Substitutions in a nanobody directed at the ribonuclease VapC

The surface that the binder covered on VapC, a bacterial ribonuclease, consisted mainly of helices, bordered by loops and a short strand, and mixed nonpolar side chains with charged ones. All structures and outcomes below came from structure prediction and were not measured, so real binding may differ.

Target sequence: MSFVLDASVVVAWLLDDEDDPVARAVLERLASEAALVPQAWHVEVRSALLGAERRGRLQPAQADDCLGRARELPVQTDSSPDLDRAFALARARRLSVYDALYLELALRTGTPLATLDRALTGAARAESVGLVRGSTSPDSA

Starting nanobody: EVQLVESGGGLVQAGESLRLSCAASGSISYALFVGWYRQPPGKQREGVAAIYFTGSEIYAESVKGRFAISKANAKNTVYLQMNSLRPEDTAVYYCKVKRARTEYWGQGTQVTVSS

Predicted starting complex, target first:
């Protein structure tokens, strides 16, 4: 368990071709290690894909393909969030409770957070949670 | 369950080209990562090139501009085009496919580049 993965990173991959250094670094790490996600991550990814389909950005077969790709990501789902702490974090940092679940998980596990969301980035810094940084090197065996 | 079979290796002279193929027995469309690794004589295995499911391609610095990775999802095949080969490229080349919790390796194909 080496980092908490925000759905925003995955949605950017699936819906856009992103050459973002953070997103590339996450892909490189996923080649050799699993990410940690809150249960809401699975809902958020599906909600984003269905929303893109309803807006006509994806055809139904394309949305199915994107979901298949998301299901192949090496994630481990946290099953024991501290919801009272997440609520307090959301209030203190002006986050949605859904975003605060990522921050709560990172704090409880002592792991860095990977996100493209500016509000969550700012909240992570305020809580002294490490952020995943960019990389350009291929994964080694 | 995916089986990988590499082909296209052999003996060539420096400056020549080879194209390696890796045939997969199952779909590679959803794989997180497909790539090529090599093990030079007496050295550890090292990464050569990879394609992530996003389409992003990453290359080792030593092969940038000379090697090109590609895949054909409909054929479940990964390719490595190797141009301007050097004696230092001599190695056993392996194909790798990474799925969520499993990774698959081929048996390898020998590439030998004579000076």
């Amino acid at each position: 368990m080496s980092f908490v993965l925000d759905a925003s990173v995955v949605v950017a991959w699936l819906l856009d071709d992103e050459d973002d250094p953070v997103a590339r670094a996450v892909l490189e790490r996923l080649a050799s290690e699993a990410a940690l996600v809150p249960q809401a991550w699975h809902v958020e990814v599906r909600s984003a894909l269905l929303g893109a389909e309803r807006r006509g950005r994806l055809q139904p077969a394309q949305a199915d393909d994107c979901l298949g790709r998301a299901r192949e990501l090496p994630v481990q789902t946290d099953s024991s969030p501290d919801l009272d702490r997440a609520f307090a974090l959301a209030r203190a940092r002006r986050l949605s409770v859904y975003d605060a679940l990522y921050l709560e998980l990172a704090l409880r596990t002592g792991t860095p957070l990977a996100t493209l969301d500016r509000a969550l980035t700012g909240a992570a810094r305020a809580e002294s949670v490490g952020l995943v940084r960019g990389s350009t090197s291929p994964d080694s065996a | 369950e995916v089986q990988l079979v590499e082909s296209g290796g052999g003996l060539v002279q420096a400056g020549e080209s080879l194209r390696l193929s890796c045939a997969a027995s199952g779909s590679i469309s959803y794989a997180l990562f497909v790539g090529w690794y090599r093990q030079p004589p007496g050295k550890q295995r090292e990464g050569v090139a990879a394609i992530y499911f996003t389409g992003s391609e990453i290359y080792a610095e030593s092969v940038k501009g000379r090697f090109a990775i590609s895949k054909a999802n409909a054929k479940n095949t990964v390719y490595l085009q190797m141009n301007s080969l050097r004696p230092e490229d001599t190695a056993v080349y392996y194909c790798k496919v990474k799925r969520a919790r499993t990774e698959y390796w081929g048996q390898g194909t020998q590439v030998t580049v004579s000076s």

Residues were numbered sequentially along each chain, without an antibody numbering scheme. A script chose the substitutions, all in the binder, and each candidate was built from the running best and compared with it.

The first candidate carried Y52F in CDR2 and L101 in place of arginine (R101L) in CDR3. The starting design had no reliable pose, so the old residues had no assignable contacts. Computed binding went up sharply, and this became the running best. F52 lay against target L27, E28 and A31, and L101 against target P74 and Q76. Removing a hydroxyl and a charge probably suited these largely nonpolar patches, although the two effects were not separated.

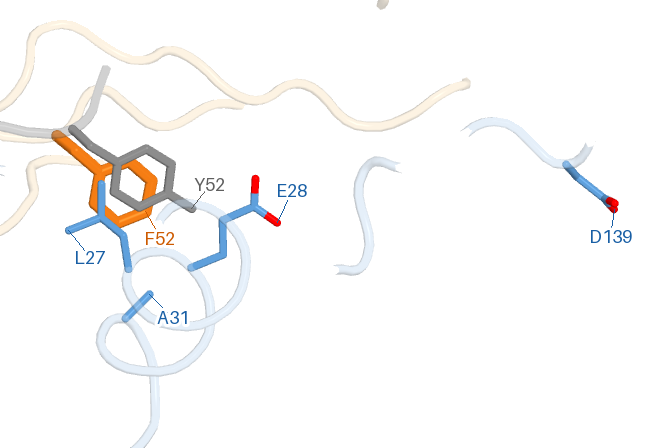
Y52F beside target L27, E28 and A31, with the old side chain in gray, the new one in orange and target residues in blue. Each close-up shows one of several predicted models, with close polar atoms joined by dashes; a bond that most other predictions lack is treated as absent in the text.

Next came F33W in CDR1, where phenylalanine touched target A31, and L101Q, where leucine touched target P74 and Q76. Computed binding fell steeply. W33 still reached A31, but Q101 made no lasting contact, and binder K98 lost its hydrogen bonds to the target backbone. Glutamine may have been too polar to cover the proline, though the bulkier tryptophan could also have contributed.

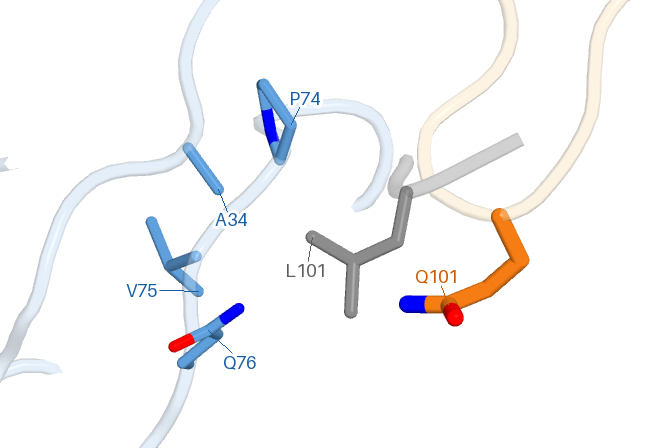
L101Q near target P74, V75 and Q76.

Y30D, T54W, I58N and A100K were then tried together. In CDR1, Y30 had hydrogen-bonded to target D65 and rested on G68 and R69. T54 had touched target W13 and L27, I58 target E28, and A100 target E72. The result was a large drop in computed binding, with no dependable pose. Aspartate could have been repelled by D65, and tryptophan could have crowded its site, but no single cause was established.

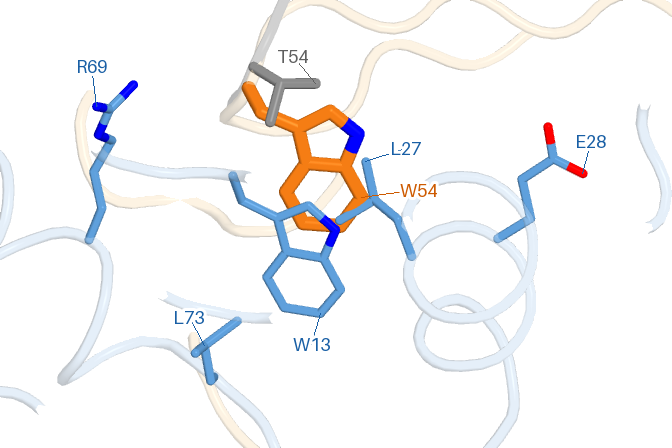
T54W laid onto the earlier design's pose, near target W13, L27 and R69.

Another candidate combined L32F, S56L, K98Q and A100G. L32 had contacted target L30 and P74, while S56 had no stable partner. K98 had bonded to the backbone of target L30 and E33, and A100 to that of E72. Computed binding went up, and all four were carried forward. F32 additionally reached target L27 and L73, L56 covered R24 and L27, and G100 kept the backbone bond. Q98 only grazed target P74, so the wider nonpolar packing presumably outweighed the lost hydrogen bonds.

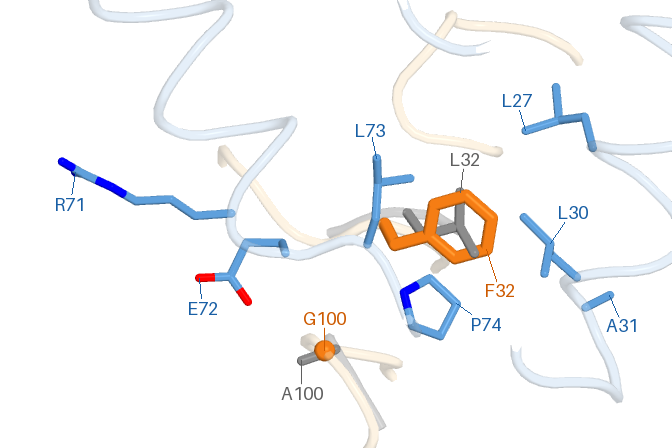
L32F and A100G with target L27, L30, E72, L73 and P74.

F32Y, L56I and G100A altered the ring lying among target L27, L30, L73 and P74, the leucine on R24 and L27, and the glycine bonded to E72. Computed binding went down markedly, and the pose shifted. Y32 moved to target W13 and R69, A100 moved to L14, and I56 lost contact. Binder F53 also gave up its backbone hydrogen bond to target R69. Since A100 had been accommodated earlier, the new hydroxyl or the branched isoleucine seemed the likelier cause.

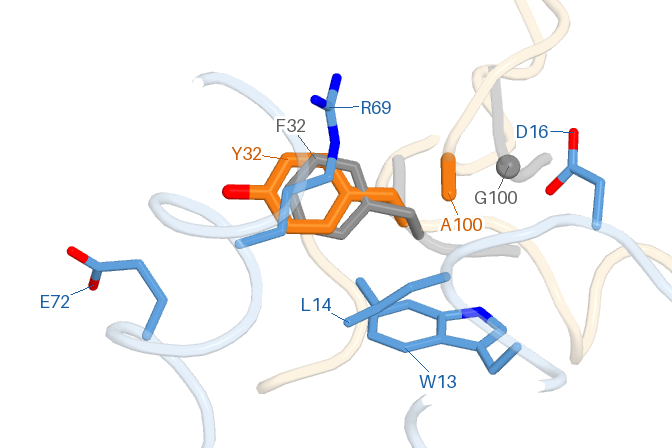
F32Y and G100A near target W13, L14 and R69, with the old binder laid onto the new pose.

F32Y was also tested with Y30H and Y59H. F32 had occupied its leucine-rich site, Y30 had bonded to target D65, and Y59 had no regular contact. This set lowered computed binding. H30 preserved the tyrosine's contacts, H59 made none, and Y32 added a hydrogen bond to the backbone of target L27. The contacts did not explain the decline, although burying a hydroxyl may have cost more than that bond returned.

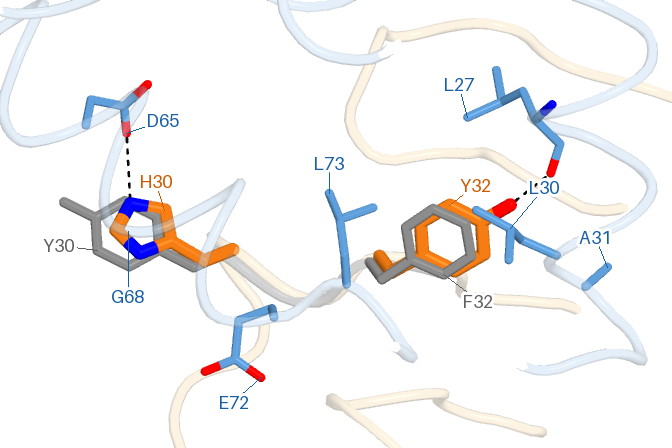
F32Y and Y30H with target L27, L30, D65 and G68.

The single substitution T102D replaced a CDR3 threonine with no persistent target contact. Computed binding was essentially unchanged, and the running best was retained. The aspartate likewise found no partner, consistent with a position outside the interface.

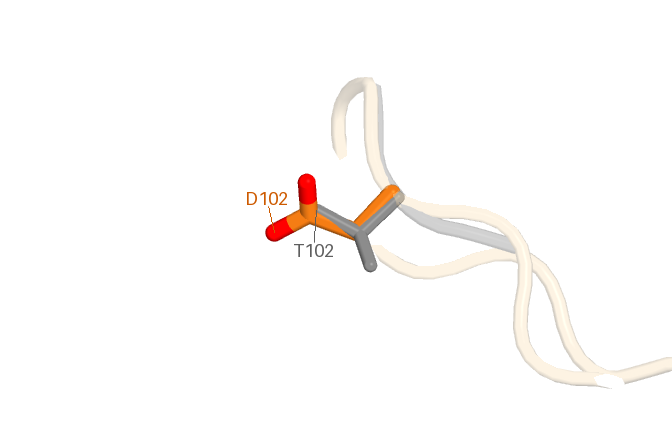
T102D, with no target residue close enough to be drawn.

Q98K restored the original lysine in place of a glutamine that only brushed target P74. With this change computed binding rose, giving a new running best. K98 again bonded to the backbone of target L30 and E33 and packed against P74. Its long, positively charged side chain probably suited the carbonyl oxygens exposed at the end of that helix.

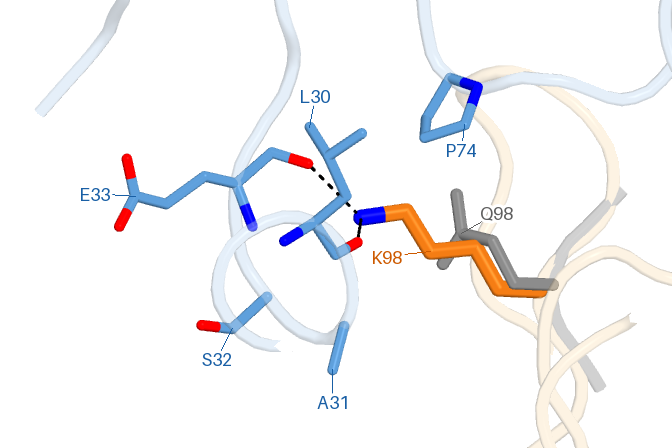
Q98K beside target L30, E33 and P74.

The following candidate held Y30D, E57R, K98Y and E103N. Y30 and K98 had supplied the hydrogen bonds just described, E57 had no steady partner, and E103 skimmed target A31 and S32. Computed binding dropped heavily, and no credible pose remained. Losing two polar anchors at once was a plausible explanation, though four simultaneous changes left it uncertain.

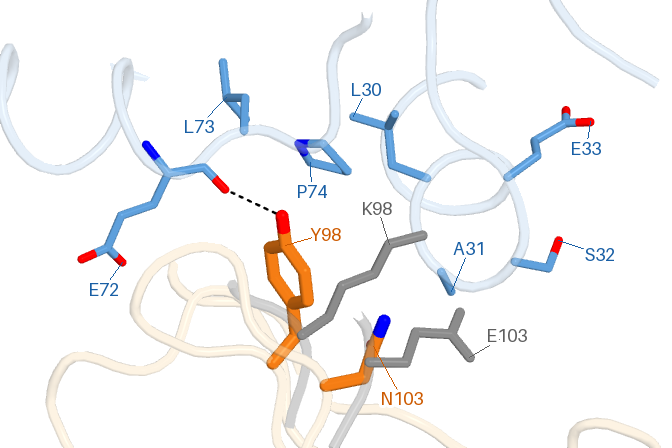
K98Y and E103N near target L30, A31, S32 and E33.

Y30L, F33W and E57L replaced the tyrosine bonded to target D65, the phenylalanine on target A31 and an unengaged glutamate. Computed binding declined. L30 of the binder still touched target G68 and R69 but lost D65, W33 added no contact, and L57 made none. A hydrogen bond to the backbone of target A31 passed from binder K96 to K98. Leucine's inability to bond with D65 may have accounted for part of the loss.

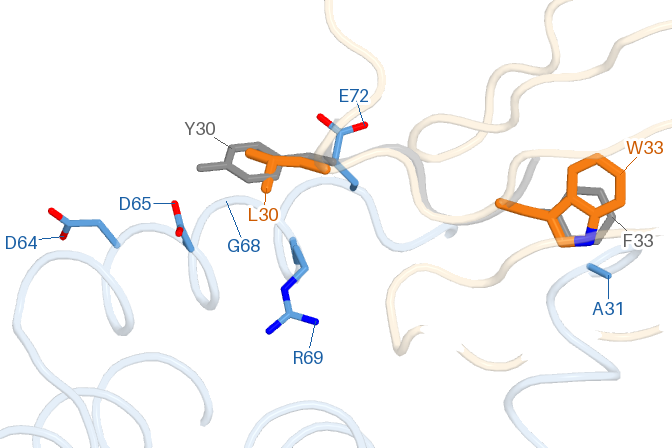
Y30L and F33W with target A31, D65, G68 and R69.

Before the substitutions F52S, Y59L and E103K, F52 spanned target L27, E28 and A31, Y59 was unengaged, and E103 lay at the edge of the interface. The three together sent computed binding far down. S52 retained only target L27, which binder T54 no longer touched. L59 barely reached target P138, and K103 had no partner. Serine was probably too small to cover the helix as the ring had.

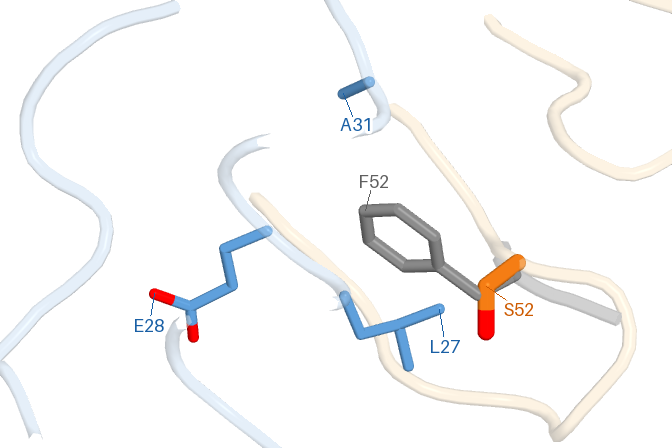
F52S against target L27, E28 and A31.

F32Y, F52L and Y59R changed both phenylalanines flanking target L27, along with the unengaged tyrosine. A large fall in computed binding followed. Y32 again bonded to the L27 backbone, L52 lost target A31, and R59 touched nothing consistently. Reduced coverage at 52 and a buried hydroxyl at 32 were possible reasons, but the modest contact changes did not explain the size of the fall.

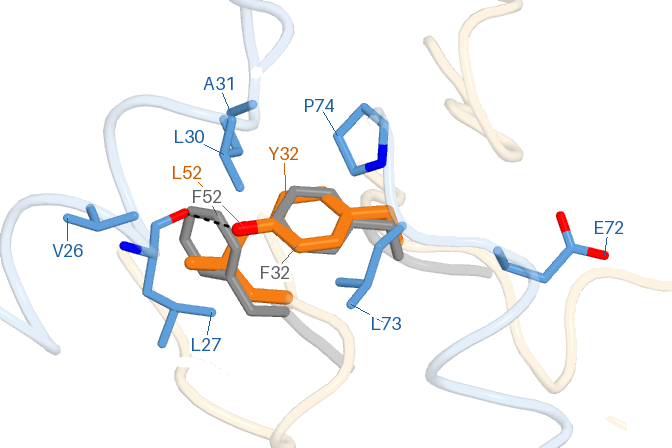
F32Y and F52L among target L27, L30, A31 and L73.

G100S, tested alone, added a side chain to the glycine whose backbone bonded to target E72. Computed binding stayed about level, and the running best stood. Serine kept the bond, while binder Y30 and F32 gained contact with E72. A main-chain interaction would be expected to tolerate either small residue.

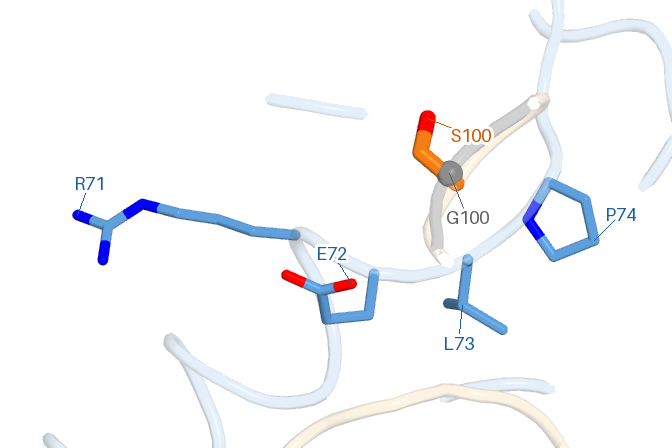
G100S beside target R71, E72 and L73.

G100S was then combined with L56Y and I58K. L56 had rested on target R24 and L27, and I58 had scarcely reached target E28. Computed binding increased, making this the running best. Y56 kept the leucine's contacts and hydrogen-bonded to E28, while K58 formed a salt bridge with E28 and touched target P138 and A141. Because G100S alone had been neutral, the gain probably came from one or both new partners for the glutamate.

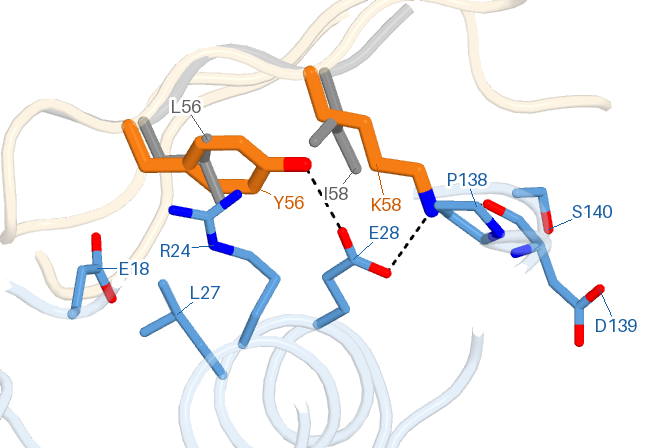
L56Y and I58K with target R24, L27, E28 and P138.

Y30I, S100V and L101M replaced the tyrosine on target D65, the serine bonded to E72 and the leucine along target P74, V75 and Q76. Here computed binding went down. V100 kept the backbone bond and M101 also reached target A34, but I30 lost target D65 and R69. As with leucine, an aliphatic residue at 30 seemed a poor match for these charged neighbors.

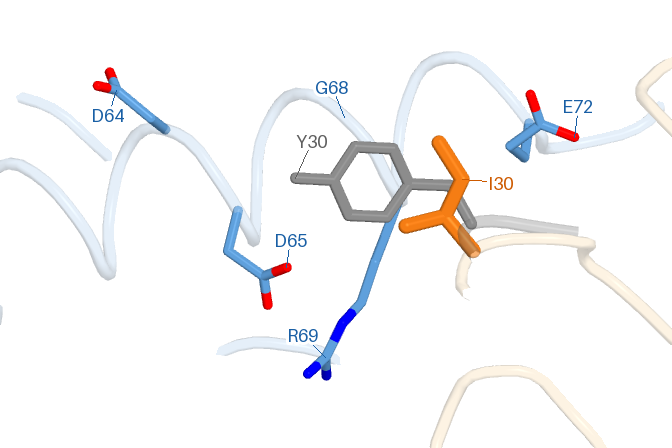
Y30I near target D65, G68, R69 and E72.

A31S, F33P and Y56K affected a binder alanine without firm contacts, the phenylalanine on target A31, and the tyrosine on target R24, L27 and E28. Computed binding decreased greatly, and the pose became unreliable. Proline may have distorted the binder's backbone, and lysine may have been repelled by R24, but neither was tested alone.

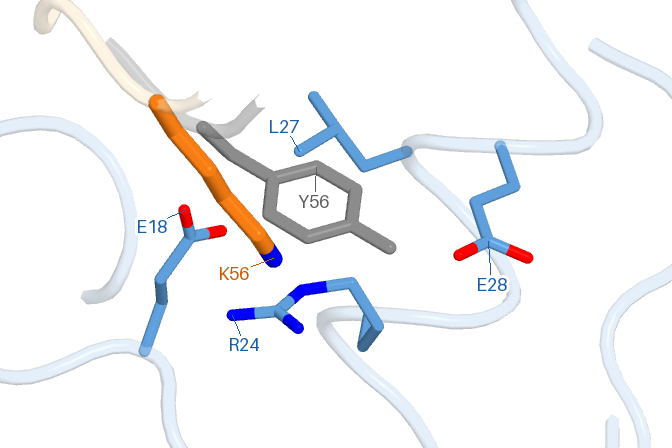
Y56K laid onto the earlier design's pose, near target R24, L27 and E28.

The best design overall carried L32F, Y52F, S56Y, I58K, A100S and R101L relative to the start. Its computed binding was far higher, and its interface was confidently predicted.

Final nanobody: EVQLVESGGGLVQAGESLRLSCAASGSISYAFFVGWYRQPPGKQREGVAAIFFTGYEKYAESVKGRFAISKANAKNTVYLQMNSLRPEDTAVYYCKVKRSLTEYWGQGTQVTVSS

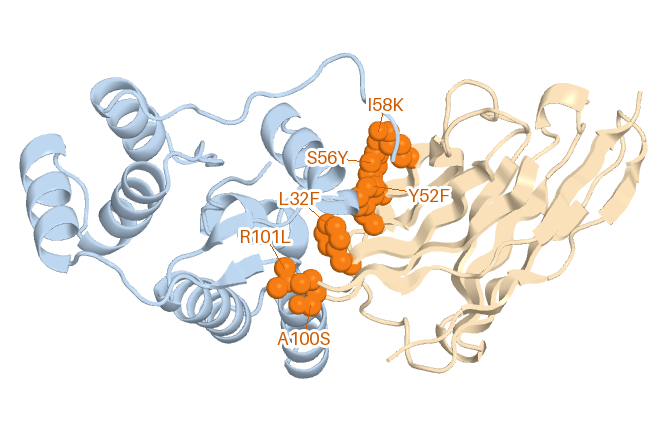
The final complex, with the target in pale blue, the binder in pale orange and side chains that differ from the start as orange spheres.

The predictions favored a nonpolar center, with binder F32, F52 and F53 around target L27, F33 on target A31, and L101 on the P74 to Q76 stretch. Around it they favored matched polar groups: Y30 for target D65, T54 for E18, Y56 and K58 for E28, R99 for E72, and K96 and K98 for the backbone from L30 to E33. Lysine at 98 was the only gain shown by a single substitution, while position 100 accepted glycine or serine and 102 accepted aspartate. Changes to avoid, all judged in combination with others, included tyrosine at 32, smaller residues at 52, acidic or aliphatic residues at 30, tryptophan or proline at 33, and glutamine at 101.